Designing a minibinder against an MmcQ-like protein

How can a small helical protein cover exposed aromatic and methionine side chains while also satisfying the charged and polar groups beside them? That is the problem posed by this site on the MmcQ-like protein from the Bacteroidota/Chlorobiota group. All structures and binding outcomes here are computed predictions, and none comes from an experiment.

Target sequence: MNIEELRDFCLSLPGVTEHFPFDETTLVFKVNGKMFALTDLEGPLSVNLKCDPELALELREHYPAVRPGYHMNKQHWNTVDIDGSVSDGLLREWIMISYKLISEKKRKK

Starting binder, 88 residues: SKLEILRELRRLLREIRRAGRASRRHIRELRRTLDALAEVVDDLTELVYVFASRTLSESSAGRLPSPAFLRAFEAALTESIAREAAAQ

Predicted structure:
């Protein structure tokens, strides 16, 4: 998966918009005004994704390409290197997890 | 509280911007405040966290982010403070 494919997939999701809130090279995808994915347009391709803390730790343990979120709250964010070691299908699944976590409606407790 | 952390971060950022550099004290305070923010960050303050983390990283390397970056950081802080204050 390359940067254009990553961008196209994220933008294909309902309600997603793209932004450059920090500089010209940090691309952020939002839904409902909230960030669910961040990628740097320079250097080796990677994507920062949100997930529940338990899943975040599990993914880091099982996938060498998955690291604690770079410049992100590490309890809830991972950085996934897009280096060919993780399939495009699995990457899309992890992007969907982050998207749903941010976009899902919460029921009253 | 999150509001107190955000206000402290904005005060610190204003000091750094006024000085045109981050001193050792500024770096220490930024790290402490970022650690505190990590415990209370939510979906609406995630961008503030990224701004602070990048400022800390650059400052620790002896560099200061661009004026445009710091302006955007302060604007995001001001917006988050107003939102948090309105929510009580």
């Amino acid at each position: 998966m390359n940067i254009e494919e990553l961008r196209d997939f994220c933008l294909s999701l309902p309600g997603v918009t793209e932004h450059f809130p920090f500089d010209e090279t940090t691309l952020v995808f939002k839904v409902n005004g909230k960030m669910f994915a961040l990628t740097d347009l320079e250097g080796p391709l990677s994507v920062n994704l949100k997930c529940d803390p338990e899943l975040a730790l599990e993914l880091r343990e099982h996938y060498p390409a998955v690291r604690p979120g770079y410049h992100m709250n590490k309890q809830h964010w991972n950085t996934v290197d897009i280096d060919g070691s993780v399939s495009d299908g699995l990457l899309r699944e992890w992007i969907m997890i982050s998207y749903k976590l941010i976009s899902e409606k919460k029921r009253k407790k | 509280s999150k509001l107190e952390i955000l206000r402290e971060l904005r005060r610190l950022l204003r000091e750094i911007r006024r000085a045109g550099r981050a001193s050792r004290r500024h770096i220490r305070e930024l790290r402490r405040t970022l650690d505190a923010l990590a415990e209370v960050v939510d979906d609406l303050t995630e961008l503030v966290y990224v701004f602070a983390s990048r400022t800390l990283s650059e400052s620790s390397a002896g560099r200061l982010p661009s004026p445009a970056f710091l302006r955007a950081f302060e604007a995001a802080l001001t917006e988050s403070i107003a939102r948090e204050a309105a929510a009580q």

The binder docks mainly through helix 3. Its Leu47, Val50 and Phe51 gather around target Phe22, its Asp43 and Glu46 pair with target Lys50, and its Arg54 pairs with target Asp23. This design is the first baseline, and a variant's swaps carry forward only if it outperforms the baseline of the moment.

1. What happens when Y49S/F51K replaces two aromatic residues on helix 3? Predicted binding is far weaker. In the baseline, Tyr49 lies against target Met72 and Asn73, and Phe51 against target Phe22. The variant cannot be placed reliably, so its contacts are unknown. Losing ring surface is a plausible cause, though the two swaps cannot be judged separately.

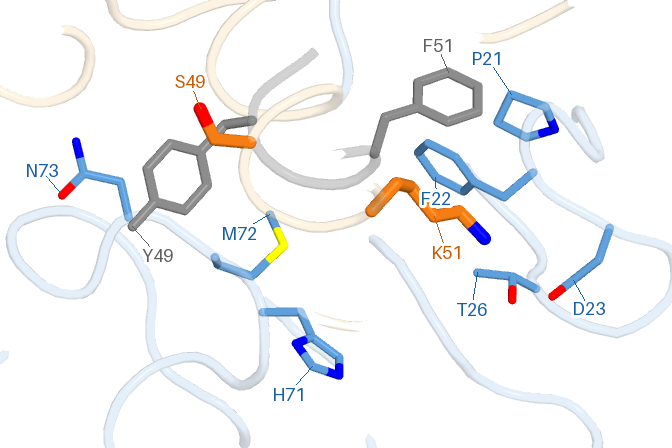
Y49S/F51K laid onto the earlier pose near target Phe22, Met72 and Asn73, with old side chains gray, new ones orange and target residues blue. Each close-up shows one of several predicted models, with close polar atoms joined by dashes; a bond that most other predictions lack is treated as absent in the text.

2. How does A38H/A72V, on helices 2 and 4, fare? The predicted effect is negative. His38 keeps the backbone hydrogen bond that Ala38 makes to target Asn73, adds contact with target Asn73 and Gln75, and hydrogen-bonds to the backbone of target Lys74. Binder residue 72 only grazes target Pro21 either way. The added contacts do not explain the decline.

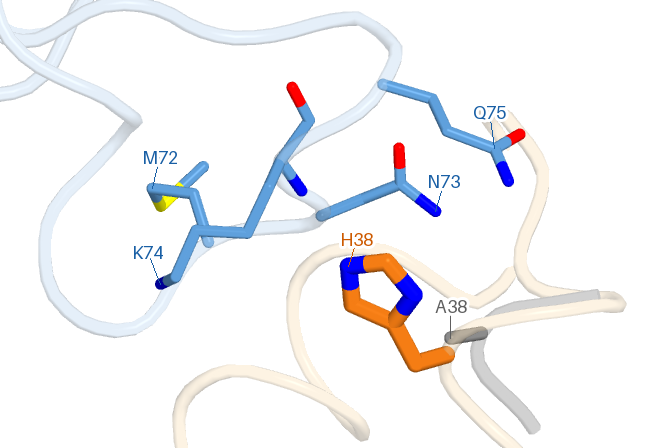
A38H beside target Asn73, Lys74 and Gln75.

3. What about R17M/V41N/L47I, spread over helix 1, the loop before helix 3, and helix 3 itself? Predicted binding is stronger, and this becomes the baseline. Where Val41 touches target Asn73, Asn41 meets target His76 and hydrogen-bonds to it. Ile47 keeps leucine's contacts with target Phe22 and Met35 but trades Pro21 for Lys30. Binder residue 17 has no lasting contact in either form. The new hydrogen bond may help, but the three swaps share the credit.

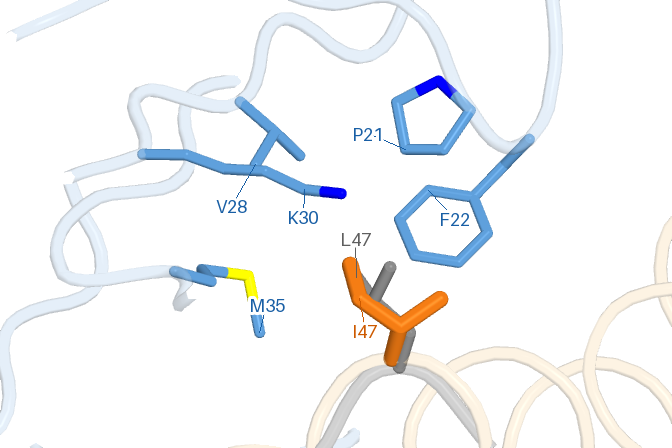
L47I among target Pro21, Phe22, Lys30 and Met35.

4. What comes of T33S/L44M, on helices 2 and 3? The pair is predicted to be beneficial, and both swaps are kept. Binder residue 33 stays out of steady contact, while Met44 rests against target Lys34 as leucine does. Nearby, binder Asp43 gains contact with target Lys105. Flexible methionine may fit better along the lysine's hydrocarbon stem, although no variant tests this swap alone.

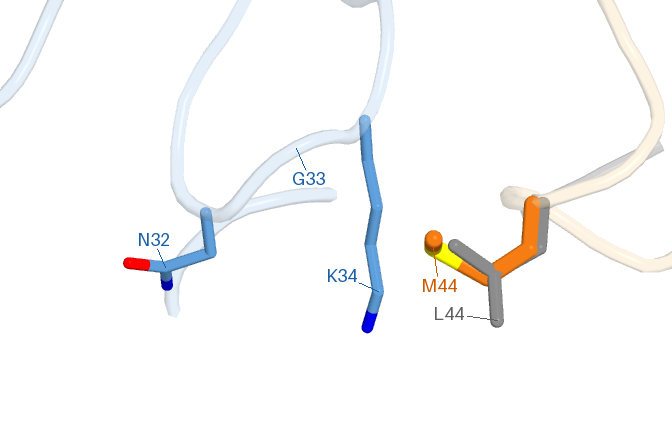
L44M next to target Asn32, Gly33 and Lys34.

5. Where does D42Q/M44E/V50M, in the loop and helix 3, lead? It is far inferior by the score. Binder residue 42 still has no steady partner, and Glu44 still touches target Lys34. Met50 reaches beyond valine's target partners, Phe22 and Met72, to Leu38 and His71. Meanwhile binder Asn41 loses target His76, and binder Glu46 loses its hydrogen bond to target Trp77. Extra bulk at position 50 may displace the helix, but the other swaps could contribute.

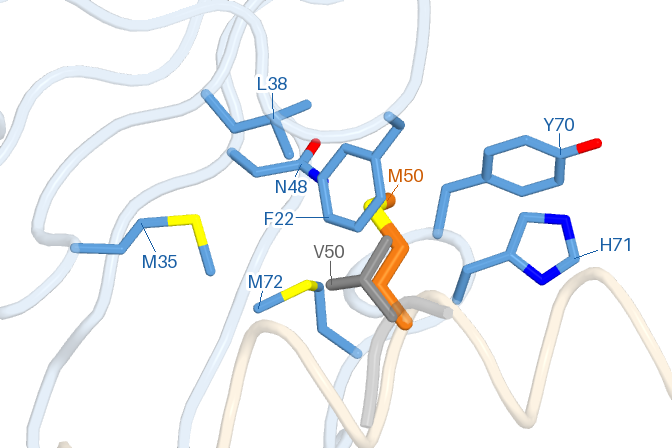
V50M among target Phe22, Leu38, His71 and Met72.

6. What does D43L, exchanging an acid for a hydrocarbon early in helix 3, do? It is predicted to be deleterious. Asp43 touches target Lys34, Ile102 and Lys105 and forms salt bridges with Lys50 and Lys105. Leu43 touches target Lys34, Lys50 and Ile102 but cannot pair with a charge. This cluster of lysines appears to value a carboxylate above added hydrophobic surface.

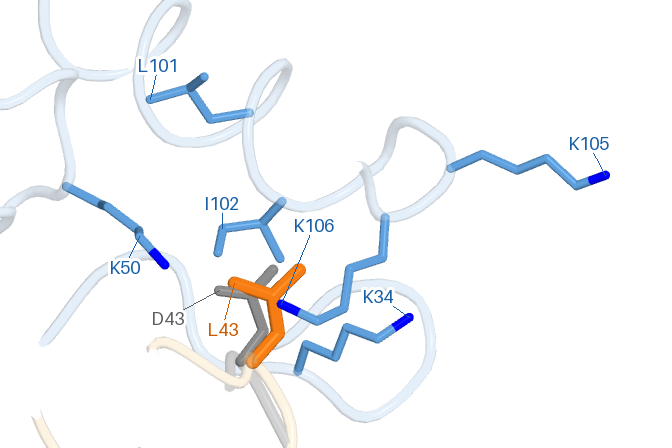
D43L among target Lys34, Lys50, Ile102 and Lys105.

7. How does helix 3 respond to M44R/Y49T? The predicted effect is strongly negative. Arg44 keeps methionine's contact with target Lys34 but brings a like charge close to it. Tyr49 spans target His71, Met72 and Asn73, whereas Thr49 reaches only Met72. Despite new contacts from binder Glu46 and Ile47, Glu46 loses its salt bridge to target Lys50, and binder Asn41 leaves target His76. Repulsion and lost ring surface may both be at work.

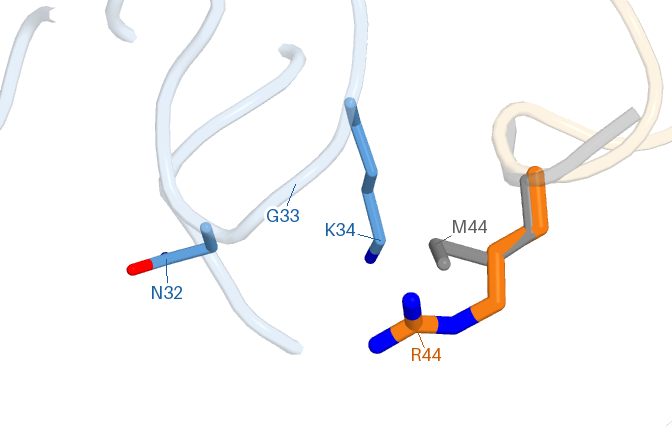
M44R next to target Asn32, Gly33 and Lys34.

8. What if N41D turns the loop's amide into an acid? Predicted binding is weaker. Asn41's hydrogen bond and contact with target His76 disappear, Asp41 merely brushes target Lys105, and binder Asp43 no longer lies against that lysine. Since the two side chains are almost the same size, the difference probably lies in charge or in the amide's ability to donate a hydrogen bond.

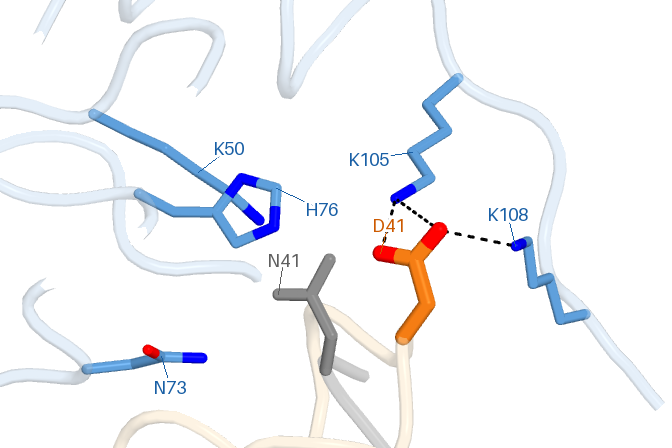
N41D near target Lys50, His76 and Lys105.

9. What is the effect of V50I, which adds one methylene to helix 3? Predicted binding is much weaker. Ile50 keeps valine's contacts with target Phe22 and Met72 and adds Met35, which binder Glu46 now touches too. However, binder Ala38 loses its backbone hydrogen bond to target Asn73, and binder Asn41 separates from target His76. As with Met50, a larger side chain seems to shift the binder at the expense of polar contacts some distance away.

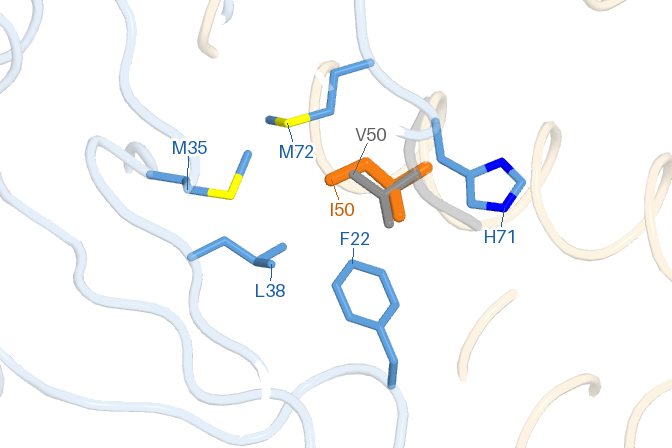
V50I among target Phe22, Met35 and Met72.

10. How does S33T/N41V/I47E, two reversions plus an acid on helix 3, compare? It is predicted to be strongly deleterious. Binder residue 33 remains without steady contact, and Val41 gives up target His76 for Asn73. Glu47 keeps target Phe22 and Met35, adds Pro21 and forms a salt bridge with Lys30. That bridge may not repay the cost of stripping water from a charge beside hydrophobic groups, though the lost His76 hydrogen bond could also matter.

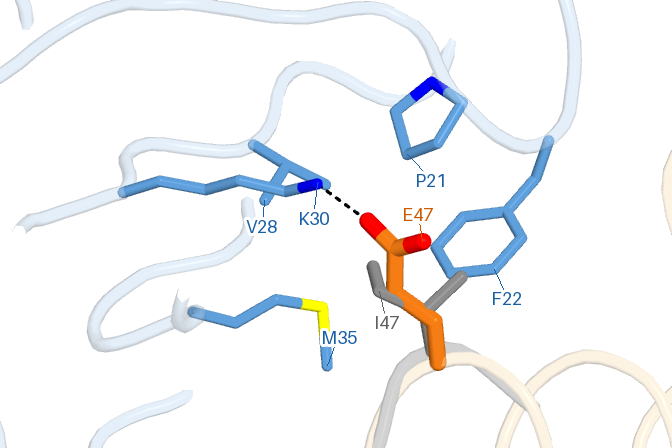
I47E among target Pro21, Phe22, Lys30 and Met35.

11. And N41L, a nonpolar side chain of similar shape in the loop? This variant is inferior by the score. Leu41 settles against target Asn73 and gives up asparagine's hydrogen bond and contact with target His76. Shape alone apparently cannot stand in for the amide.

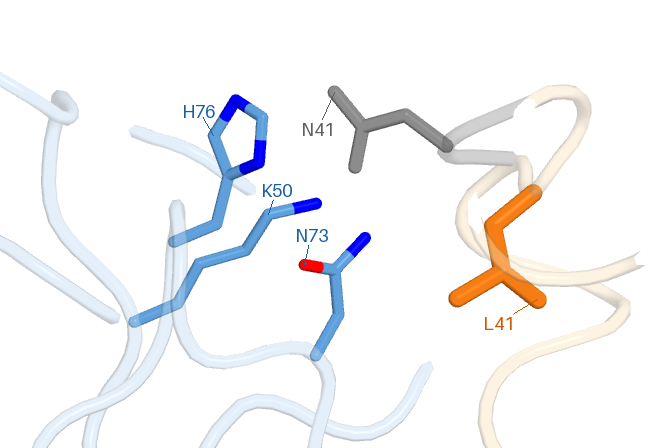
N41L near target Lys50, Asn73 and His76.

12. What follows when D43T/R54M removes two charges from helix 3? The predicted effect is negative. Thr43 retains only target Lys34, losing Ile102 and the salt bridges to Lys50 and Lys105. Met54 keeps target His71 and adds Phe22, but lacks arginine's salt bridge to Asp23 and hydrogen bond to Thr26. Lost charge pairing is the likely cause, in line with D43L, although the share due to R54M is unknown.

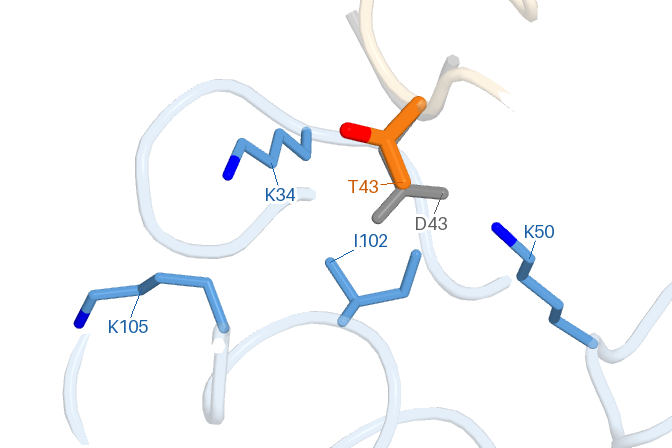
D43T among target Lys34, Lys50, Ile102 and Lys105.

13. What if N41Q keeps the loop's amide but lengthens its stem? Predicted binding is far weaker. Gln41 loses the hydrogen bond to target His76 and only skims target Asn73. Together with the aspartate and leucine variants, this suggests that both the chemistry and the reach of asparagine matter. The contacts do not show why glutamine costs more than those two.

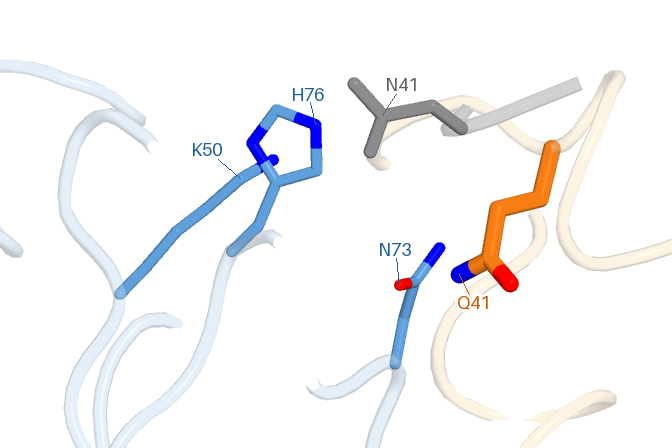
N41Q near target Lys50, Asn73 and His76.

14. How does D42E, lengthening the neighboring acid in the loop, turn out? It is predicted to be deleterious. Asp42 has no steady target partner, and Glu42 makes only glancing contact with target Lys109. Binder Asp43 stops lying against target Lys105, but these small changes offer no clear explanation.

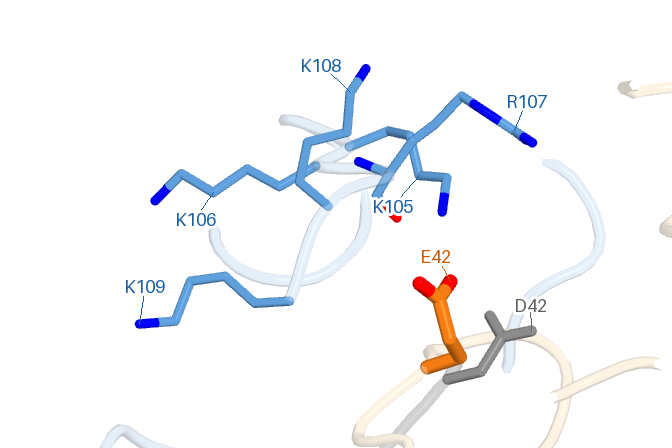
D42E near the target stretch from Lys105 to Lys109.

15. What does E46D, shortening an acid on helix 3, bring? The predicted effect is positive, and the swap joins the baseline. Asp46 keeps the salt bridge to target Lys50 and the contact with Trp77, though not glutamate's hydrogen bond to that tryptophan. Binder Ala38 now also nestles against target Asn73, while binder Asp43 loses its close packing with target Lys105. A shorter link to Lys50 may let the binder seat itself better.

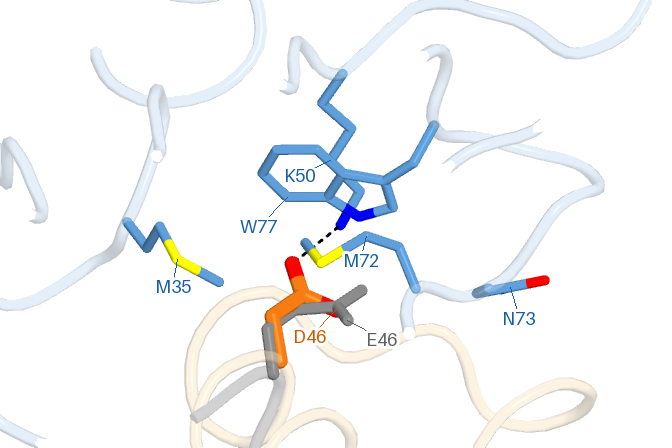
E46D near target Lys50, Asn73 and Trp77.

16. What happens when I47F/Y49I adds a ring at one helix 3 position and removes one at another? The variant is far inferior by the score. Phe47 touches only target Phe22, losing isoleucine's contacts with Lys30 and Met35. Ile49 holds target Met72 and Asn73 but loses tyrosine's contact with His71. Both positions seem to fit less well, and either could drive the decline.

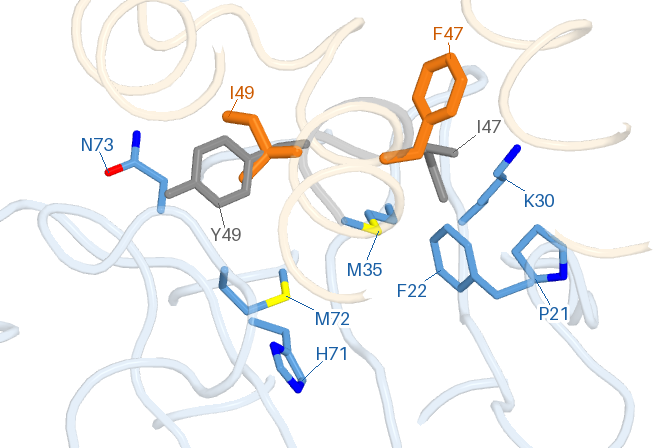
I47F/Y49I near target Phe22, Lys30, Met35, His71, Met72 and Asn73.

The best design overall is variant 15, which carries R17M/T33S/V41N/L44M/E46D/L47I. Its predicted binding is far stronger than that of the starting design, and its interface is modelled with confidence.

Final binder: SKLEILRELRRLLREIMRAGRASRRHIRELRRSLDALAEVNDDMTDIVYVFASRTLSESSAGRLPSPAFLRAFEAALTESIAREAAAQ

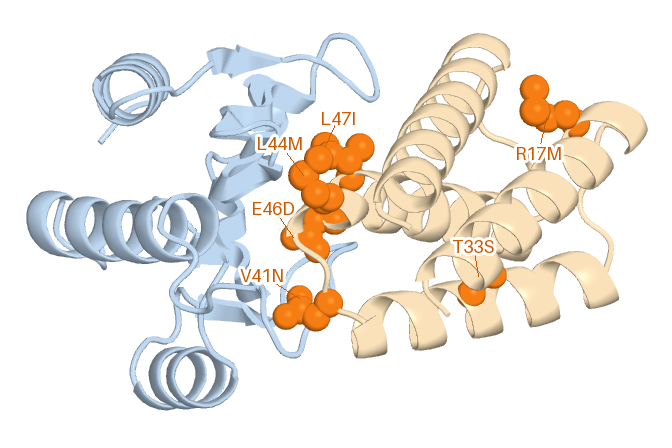
The final complex, with the target pale blue, the binder pale orange and side chains that differ from the start as orange spheres.

So what does this target want? Around target Phe22, Met35 and Met72, the predictions favor a closely fitted hydrophobic face built from binder Ile47, Tyr49, Val50 and Phe51, supported by Phe69. Valine at 50 has the most direct evidence, since even isoleucine is costly. The case for isoleucine at 47 and rings at 49 and 51 rests on combined swaps, as does that for an uncharged Met44 beside target Lys34.

Around that face, the predictions favor short polar side chains: binder Asn41 to hydrogen-bond with target His76 and Lys50, Asp43 to pair with target Lys50 and Lys105, and Asp46 to pair with target Lys50. The final model also retains the links from binder Ala38 to target Asn73, binder Ser53 to target His71, and binder Arg54 to target Asp23 and Thr26, though none of these positions is tested alone.

The predictions argue against enlarging binder residue 50, replacing Asn41, lengthening Asp42 or removing the charge at 43 and, less directly, against charges at 44 or 47 and the loss of Tyr49. They also caution against simply adding contacts, because a gain at one position can come with the loss of hydrogen bonds elsewhere.